Designing a nanobody against homoserine dehydrogenase

A binder at this site has to bury greasy side chains while accommodating the charged ones beside them. The target, homoserine dehydrogenase from a hydrothermal vent metagenome, presents a mostly helical surface where L24, L47, I51 and W113 lie among R17, K25, E30 and D117. Covering a nonpolar patch releases ordered water, but covering a charge is costly unless a partner replaces that water. All structures and outcomes here come from computer prediction, and none is measured.

The target sequence is: MAMVKTRFKVVVLGLGRVGSTFLLKLSQIENVGIDIVAAVEKDSTALGHSIAESSNIPVYTNPREIVKLGEAIDIIFDLTGSAETRKLLRADLARAGNQHTVLVTEVMAHFIWNLMDEVGGLPDFHHDTGY

The starting nanobody is: QVQLVESGGGLVQAGGSLRLSCAASGRTSSIFVVAWFRQAPGKEREFVAAVAGRSITNYADSVKGRFTISRDNAKNTVFLQMNSLKPEDTAVYYCAAGILLGNLGDEDDYDYWGQGTQVTVSS

A model of the two together, with the target as the first chain:
Amino acid sequence: MAMVKTRFKVVVLGLGRVGSTFLLKLSQIENVGIDIVAAVEKDSTALGHSIAESSNIPVYTNPREIVKLGEAIDIIFDLTGSAETRKLLRADLARAGNQHTVLVTEVMAHFIWNLMDEVGGLPDFHHDTGY
Amino acid sequence: QVQLVESGGGLVQAGGSLRLSCAASGRTSSIFVVAWFRQAPGKEREFVAAVAGRSITNYADSVKGRFTISRDNAKNTVFLQMNSLKPEDTAVYYCAAGILLGNLGDEDDYDYWGQGTQVTVSS
Repeated sequence: MAMVKTRFKVVVLGLGRVGSTFLLKLSQIENVGIDIVAAVEKDSTALGHSIAESSNIPVYTNPREIVKLGEAIDIIFDLTGSAETRKLLRADLARAGNQHTVLVTEVMAHFIWNLMDEVGGLPDFHHDTGY
Repeated sequence: QVQLVESGGGLVQAGGSLRLSCAASGRTSSIFVVAWFRQAPGKEREFVAAVAGRSITNYADSVKGRFTISRDNAKNTVFLQMNSLKPEDTAVYYCAAGILLGNLGDEDDYDYWGQGTQVTVSS
């Protein structure tokens, strides 16, 4: 019988309004084991930066630093709205030989958001989504 | 759509208490943050208090310790308990709701607004 994975180590990239809301929604899920092991936000004044720190979540300013955490990361949620960031991370993961970590774009995050809310969708507050 | 309806306003003596209610209807499951703003005659609308998610709260300095915001998700209702009221608290109080967490004091970060309820504190 195959082992059922019950805990997931995740990273949230981008702590703007969407990323900060997503991070808090993830942290409030009681029925799924989610460990938010890092967040990435280059702007130290962004709202989500202080929220992540108050929850003892390390915040990095450069998304490429996340690749150094290796295959310990199960999922990276890219909520930066930056196609450039997404492209760089995909290249870095490939260069590192990491075939485990899944990079989740805004489309899939939107889908997961809807599941968390049972009904409804992510608001379109990112006019340039970058994917 | 989400509709917000405030209630509980009225006239009260200084030092008294009032409890405001903000009832939400429609697609309420998408609401992440609810806030109260107020506007006194001749003044700009200002932030009073907000609740985000389950229990994250924030208050304007002028009301901290006197006002308490709370949320009853089963009834889709947010309350503002106002104690030790002062004449300076006289204003129209507005309920606002947002789908995303933003700058809590920034009116532009809220998506839905109620019509307001008058609170008058007599000296």

Numbering runs sequentially along each chain and follows no antibody scheme. At the outset, the binder's CDR1 loop rests F32 on target T21, L24 and K25. In CDR2, R54 pairs with target E30 and I56 touches target L24. In CDR3, L100, L101 and D109 gather around target R17. Each step mutates the binder and is compared with the working design, the best so far.

The first step combines F32V and I56Y, changing both residues that lean on target L24. Predicted affinity is much higher, and the pair enters the working design. The binder shifts: V32 still covers target T21, L24 and K25, while Y56 lies across target L47, S50, I51 and S54. A smaller residue at 32 may let the binder settle where a broad ring can reach that second patch, though the two effects cannot be separated.

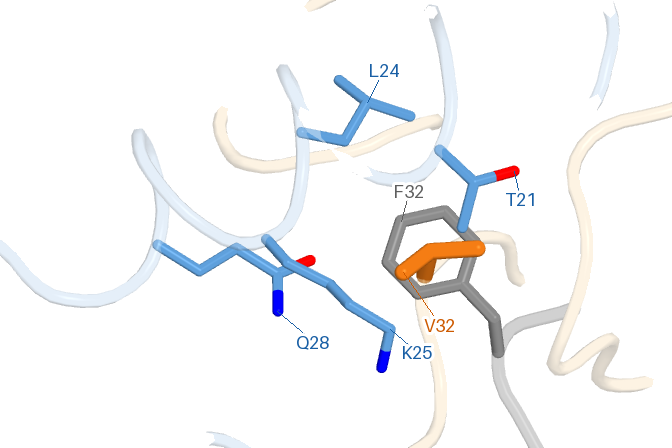
F32V beside target T21, L24, K25 and Q28, with the old side chain gray, the new one orange and target residues blue. Each close-up shows one of several predicted models, with close polar atoms joined by dashes; the discussion ignores those that don't recur across predictions.

Next come S29T, V32Y, I99N and L100Y. Binder S29 hydrogen-bonds to the backbone of target D117, V32 sits on target T21, L24 and K25, I99 grazes target T21 and W113, and L100 lies against those two and R17. The variant is predicted to bind far worse. Y32 and Y100 gain hydrogen bonds to target Q28 and H110, but T29 loses steady contact and binder R54 leaves target E30. The added rings may push the binder out of place.

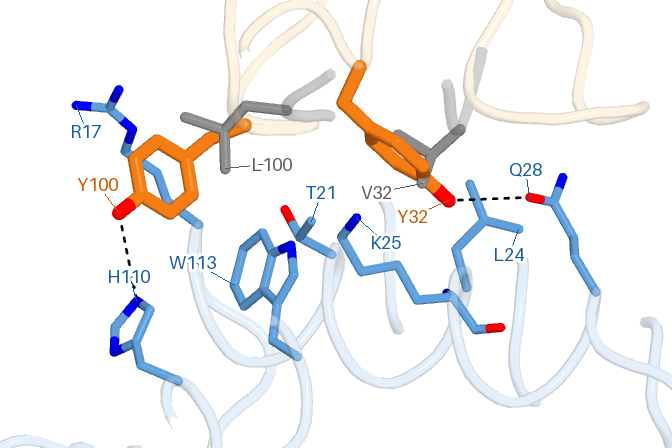
L100Y and V32Y with target R17, T21, L24, K25, Q28, H110 and W113.

G53R, N103D, L104E and D109S follow. Binder G53 lies lightly against target L24 and Q28, N103 has no steady partner, L104 touches target L47, and D109 forms a salt bridge with target R17. The set is expected to hurt greatly. No reliable pose emerges, so there are no new contacts to read. Crowding at 53, a charge beside a leucine and removal of the salt bridge are all plausible causes.

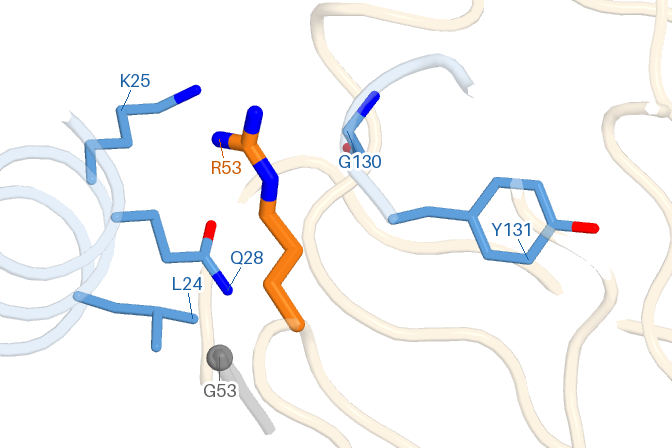
G53R near target L24, K25 and Q28.

V32S and R54Y replace the valine on target T21, L24 and K25 and the arginine that pairs with target E30 and hydrogen-bonds to the backbone of target S27. This version comes out behind in the prediction. S32 only brushes target T21 and L24, and Y54 hardly reaches target Q28. Serine probably offers too little nonpolar surface, and the lost charge pair may add to the cost.

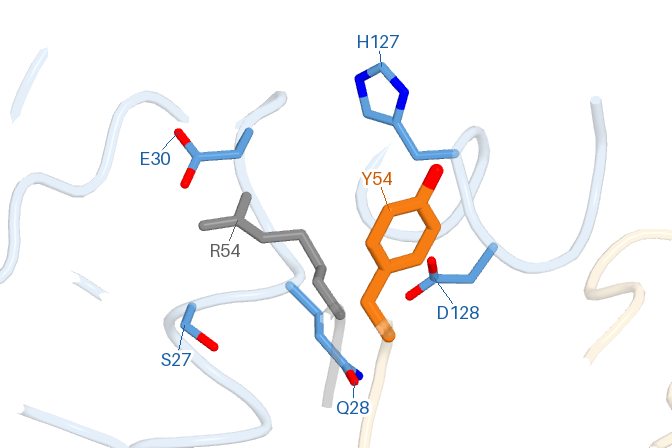
R54Y with target S27, Q28 and E30.

The next step restores phenylalanine with V32F and adds S55N, G98A and I99L. Of the old residues, only V32 is firmly engaged, on target T21, L24 and K25. Predicted affinity is lower. F32 touches those same residues and the other newcomers make only glancing contact, but the binder moves, drawing Y56 off target L47 and S50 toward L24. This partly undoes the earlier shift, suggesting that bulk at 32 affects where the tyrosine lands.

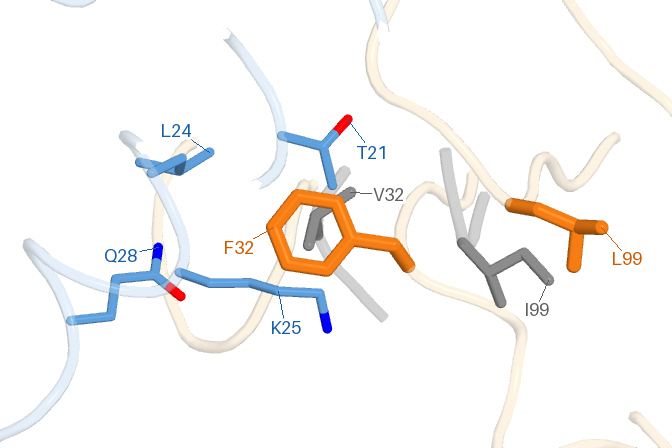
V32F and I99L near target T21, L24, K25 and Q28.

S29N and V32T alter the serine bonded to the backbone of target D117 and the valine on target T21, L24 and K25. Together they are predicted to be deleterious. N29 keeps the hydrogen bond, but T32 lets go of target L24. Binder L101 also leaves target L47 and I51, and D109 loses its salt bridge. Threonine has nearly the shape of valine, so its hydroxyl may be a poor substitute for a methyl beside a leucine.

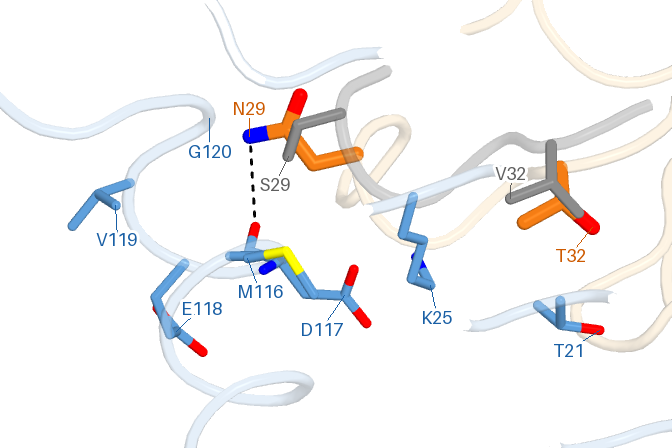
S29N and V32T with target T21, K25, D117 and G120.

S30K changes a serine that skims target K25 and D117, while V32S again shortens the valine on target T21, L24 and K25. The result falls far behind in the prediction. K30 makes no salt bridge with target D117, S32 makes little contact, and the binder shifts, breaking the hydrogen bond from S29. Thin packing at 32 is again a suspect, perhaps compounded by placing a lysine near the target's K25.

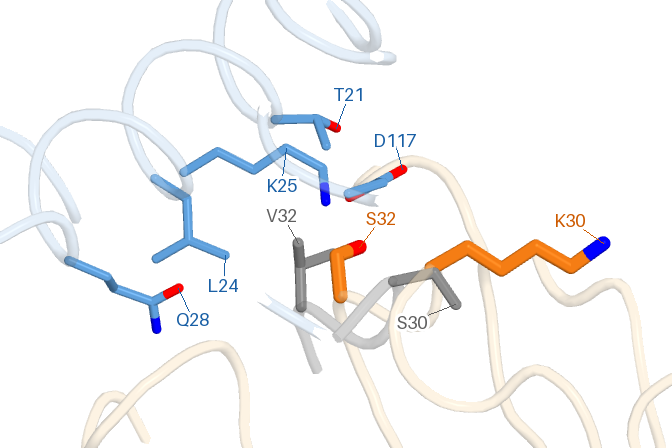
V32S and S30K with target T21, L24, K25, Q28 and D117.

V32I, V34T, R54Y and G98A arrive together. Binder V32 holds target T21, L24 and K25, and R54 engages target S27 and E30, while V34 and G98 have no steady target contact. The combination is predicted to be neutral, and the working design stays. In a shifted pose, I32 covers target T21 and L24 and Y54 rests on target Q28. Isoleucine probably serves because it is nonpolar and beta-branched like valine. The salt bridge to target E30 appears dispensable in this setting.

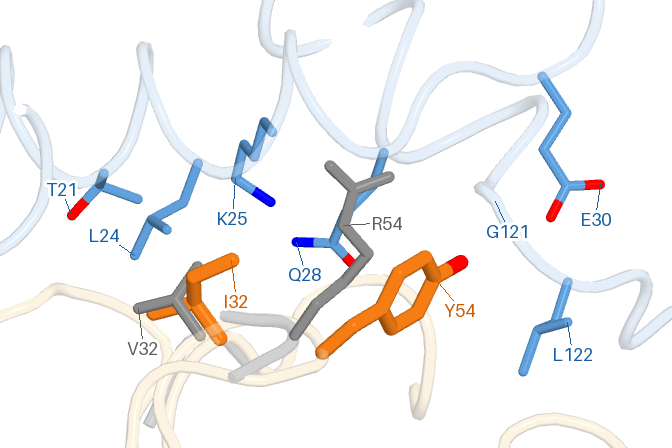
V32I and R54Y with target T21, L24, K25, Q28 and E30.

The following step makes A52M, G53R, Y56Q and G102L. Binder A52 and G53 skim target L24, G102 skims target R17 and L47, and Y56 spans target L47, S50, I51 and S54. Predicted affinity is much lower. The model finds no convincing placement for the binder. Enlarging small residues close to the target could cause clashes, and glutamine lacks the tyrosine's flat face, but no single cause stands out.

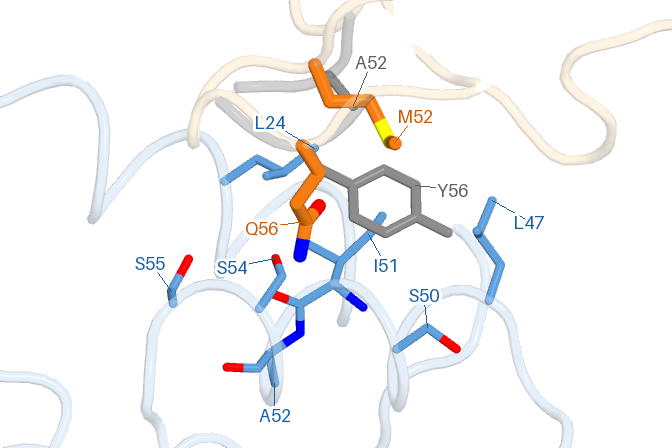
Y56Q and A52M, laid onto the earlier design's pose, with target L24, L47, S50, I51 and S54.

L100E and L101V change neighbors in CDR3. L100 touches target R17, T21 and W113, while L101 touches target L24, L47 and I51 and hydrogen-bonds through its backbone to T21. The pair is expected to help, and both join the working design. E100 forms a salt bridge with target R17. V101 keeps the backbone bond and fits against target S20, L47 and I51, while binder A52 and S55 reach target I51 and S54, respectively. Charge pairing and a closer fit may both contribute.

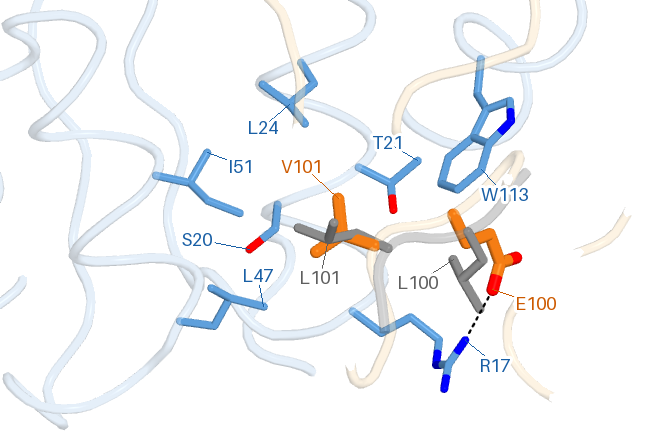
L101V and L100E with target R17, S20, T21, L24, L47, I51 and W113.

V32L and Y56R replace the valine, now on target T21 and L24, and the tyrosine across target L47, S50, I51 and S54. This design is predicted to bind much worse. It has no dependable pose. Arginine would bring a charge to a partly greasy patch, and leucine branches farther from the backbone than valine, so either might spoil the fit.

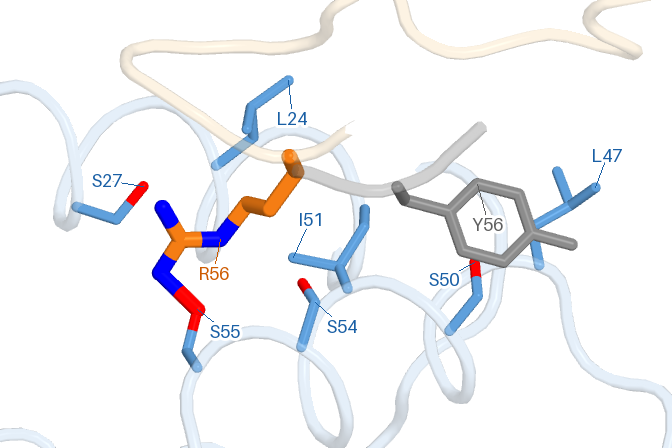
Y56R with target L24, L47, S50, I51 and S54.

S55T, N58E, G98A and I99L come next. Binder S55 hydrogen-bonds to target S54, I99 grazes target T21, K25 and W113, and N58 and G98 lack steady partners. The variant comes out ahead in the prediction and becomes the working design. T55 keeps the bonds to target S54, packs against it and adds a bond to target S55, while the backbone of binder I31 bonds to target Q28. The other mutated residues make little or no contact. Threonine's extra methyl offers a plausible explanation, though no variant isolates it.

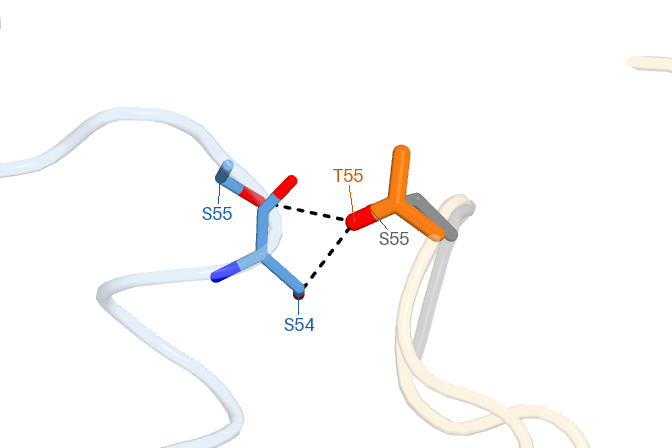
S55T beside target S54 and S55.

S29T alters a serine whose backbone now bonds to target Q28, and G102R alters the glycine near target R17 and L47. Predicted affinity is essentially unchanged, so neither is kept. T29 preserves the backbone bond, which needs no particular side chain. R102 lies against target R17, showing that a long side chain can fit here in the model, although like charges probably offer little reward.

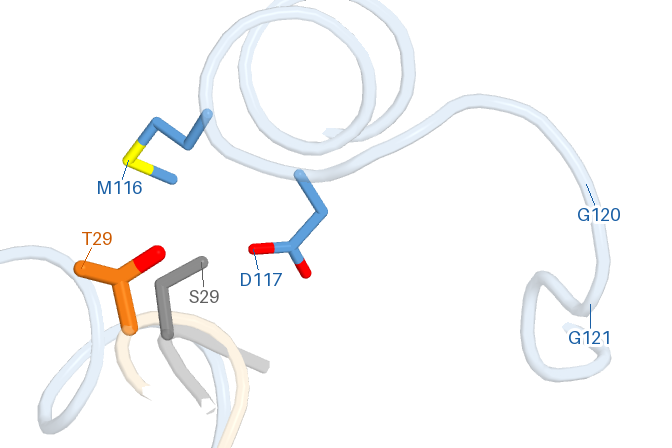
S29T near target M116, D117, G120 and G121.

Y56I returns isoleucine to the position spanning target L47, S50, I51 and S54, and G102D puts an acid in place of the glycine near target R17. These mutations are predicted to be strongly deleterious. D102 does form a salt bridge with target R17, but I56 reaches only target I51, and binder A52 and T55 lose contacts too. The new ion pair seems unable to make up for the weakened CDR2 packing.

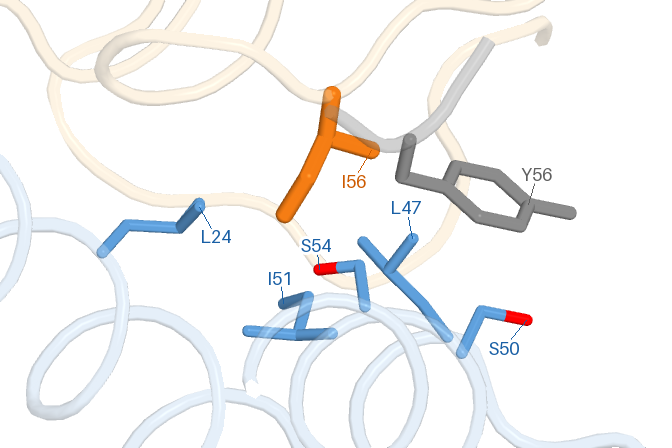
Y56I with target L24, L47, S50, I51 and S54.

Another step combines V32N, R54Y, E100L and D108N. Binder V32 covers target T21 and L24, R54 and E100 pair with target E30 and R17 respectively, and D108 has no steady partner. The changes are expected to hurt. N32 hydrogen-bonds to target K25 but abandons L24, Y54 moves to target Q28, and L100 packs much as the glutamate did, without its salt bridge. Since R54Y was tolerated once, polarity at 32 and the lost charge at 100 are likelier causes.

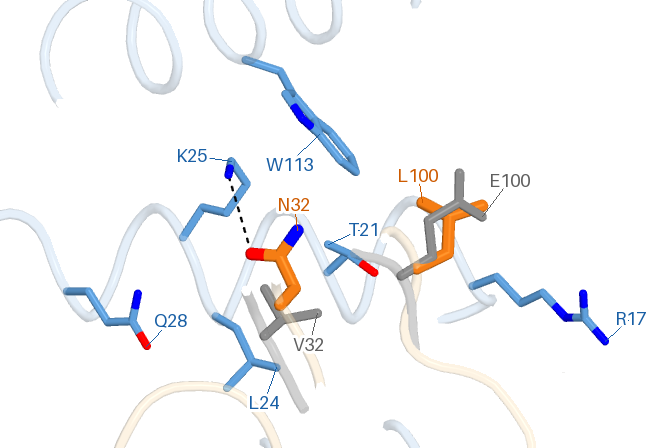
E100L and V32N with target R17, T21, L24, K25, Q28 and W113.

G53I enlarges the glycine beside target L24, and V101T adds polarity to the valine against target S20 and I51. The design lands well behind in the prediction. No trustworthy pose is found, as with both variants carrying G53R. That pattern suggests little room at 53, although burying a hydroxyl at 101 could also be costly.

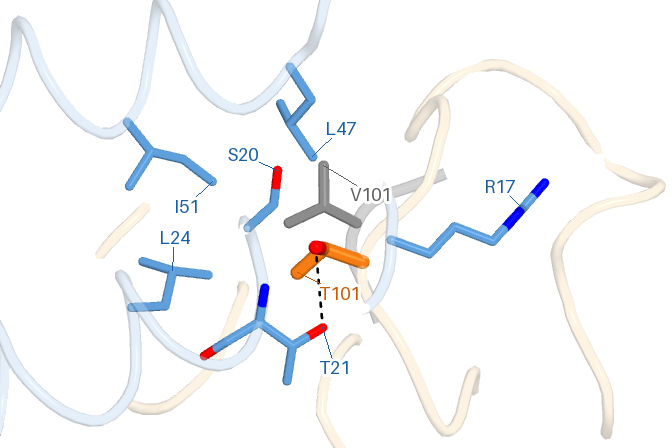
V101T with target R17, S20, T21, L24, L47 and I51.

I31H changes a residue whose backbone bonds to target Q28, and G102W changes the glycine near target R17 and L47. The variant is predicted to bind worse. H31 loses that bond, and although W102 lies against target R17, binder V101 comes away from target I51. Since arginine was tolerated at 102, size alone is an unlikely explanation; the rigid ring or the change at 31 may disturb the loops.

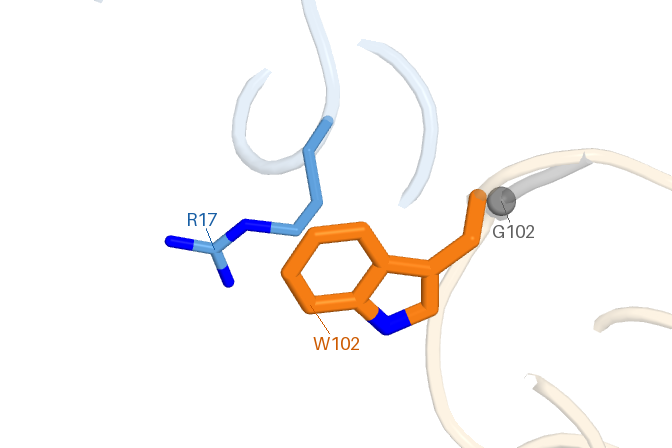
G102W beside target R17.

The best design overall carries F32V, S55T, I56Y, N58E, G98A, I99L, L100E and L101V. It has a confidently modelled interface and is predicted to bind far better than the start.

Its sequence is: QVQLVESGGGLVQAGGSLRLSCAASGRTSSIVVVAWFRQAPGKEREFVAAVAGRTYTEYADSVKGRFTISRDNAKNTVFLQMNSLKPEDTAVYYCAAALEVGNLGDEDDYDYWGQGTQVTVSS

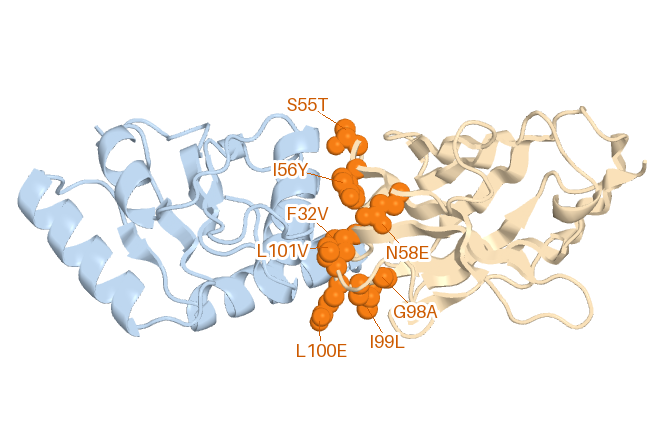
The whole final complex, with the target pale blue, the binder pale orange and side chains that differ from the start as orange spheres.

For this target, the predictions favor a compact, nonpolar, beta-branched residue at binder position 32, against target T21 and L24: valine, or possibly isoleucine. They favor tyrosine at 56 across target L47, S50, I51 and S54, with threonine at 55 bonding to the target's neighboring serines. In CDR3, they favor valine at 101 against target S20 and I51, and glutamate at 100 joining D109 around target R17. Binder L104 covers target L47, and the CDR1 backbone bonds to target K25 and Q28. The pairing of binder R54 with target E30 persists but appears less essential.

The predictions argue against polar or aromatic residues at 32, and perhaps leucine, against replacing the tyrosine at 56, and against enlarging the glycine at 53. These preferences are inferences, since every mutation arrived with others. Throughout, a new hydrogen bond or salt bridge brings no predicted gain when the packing on target L24, L47 and I51 loosens.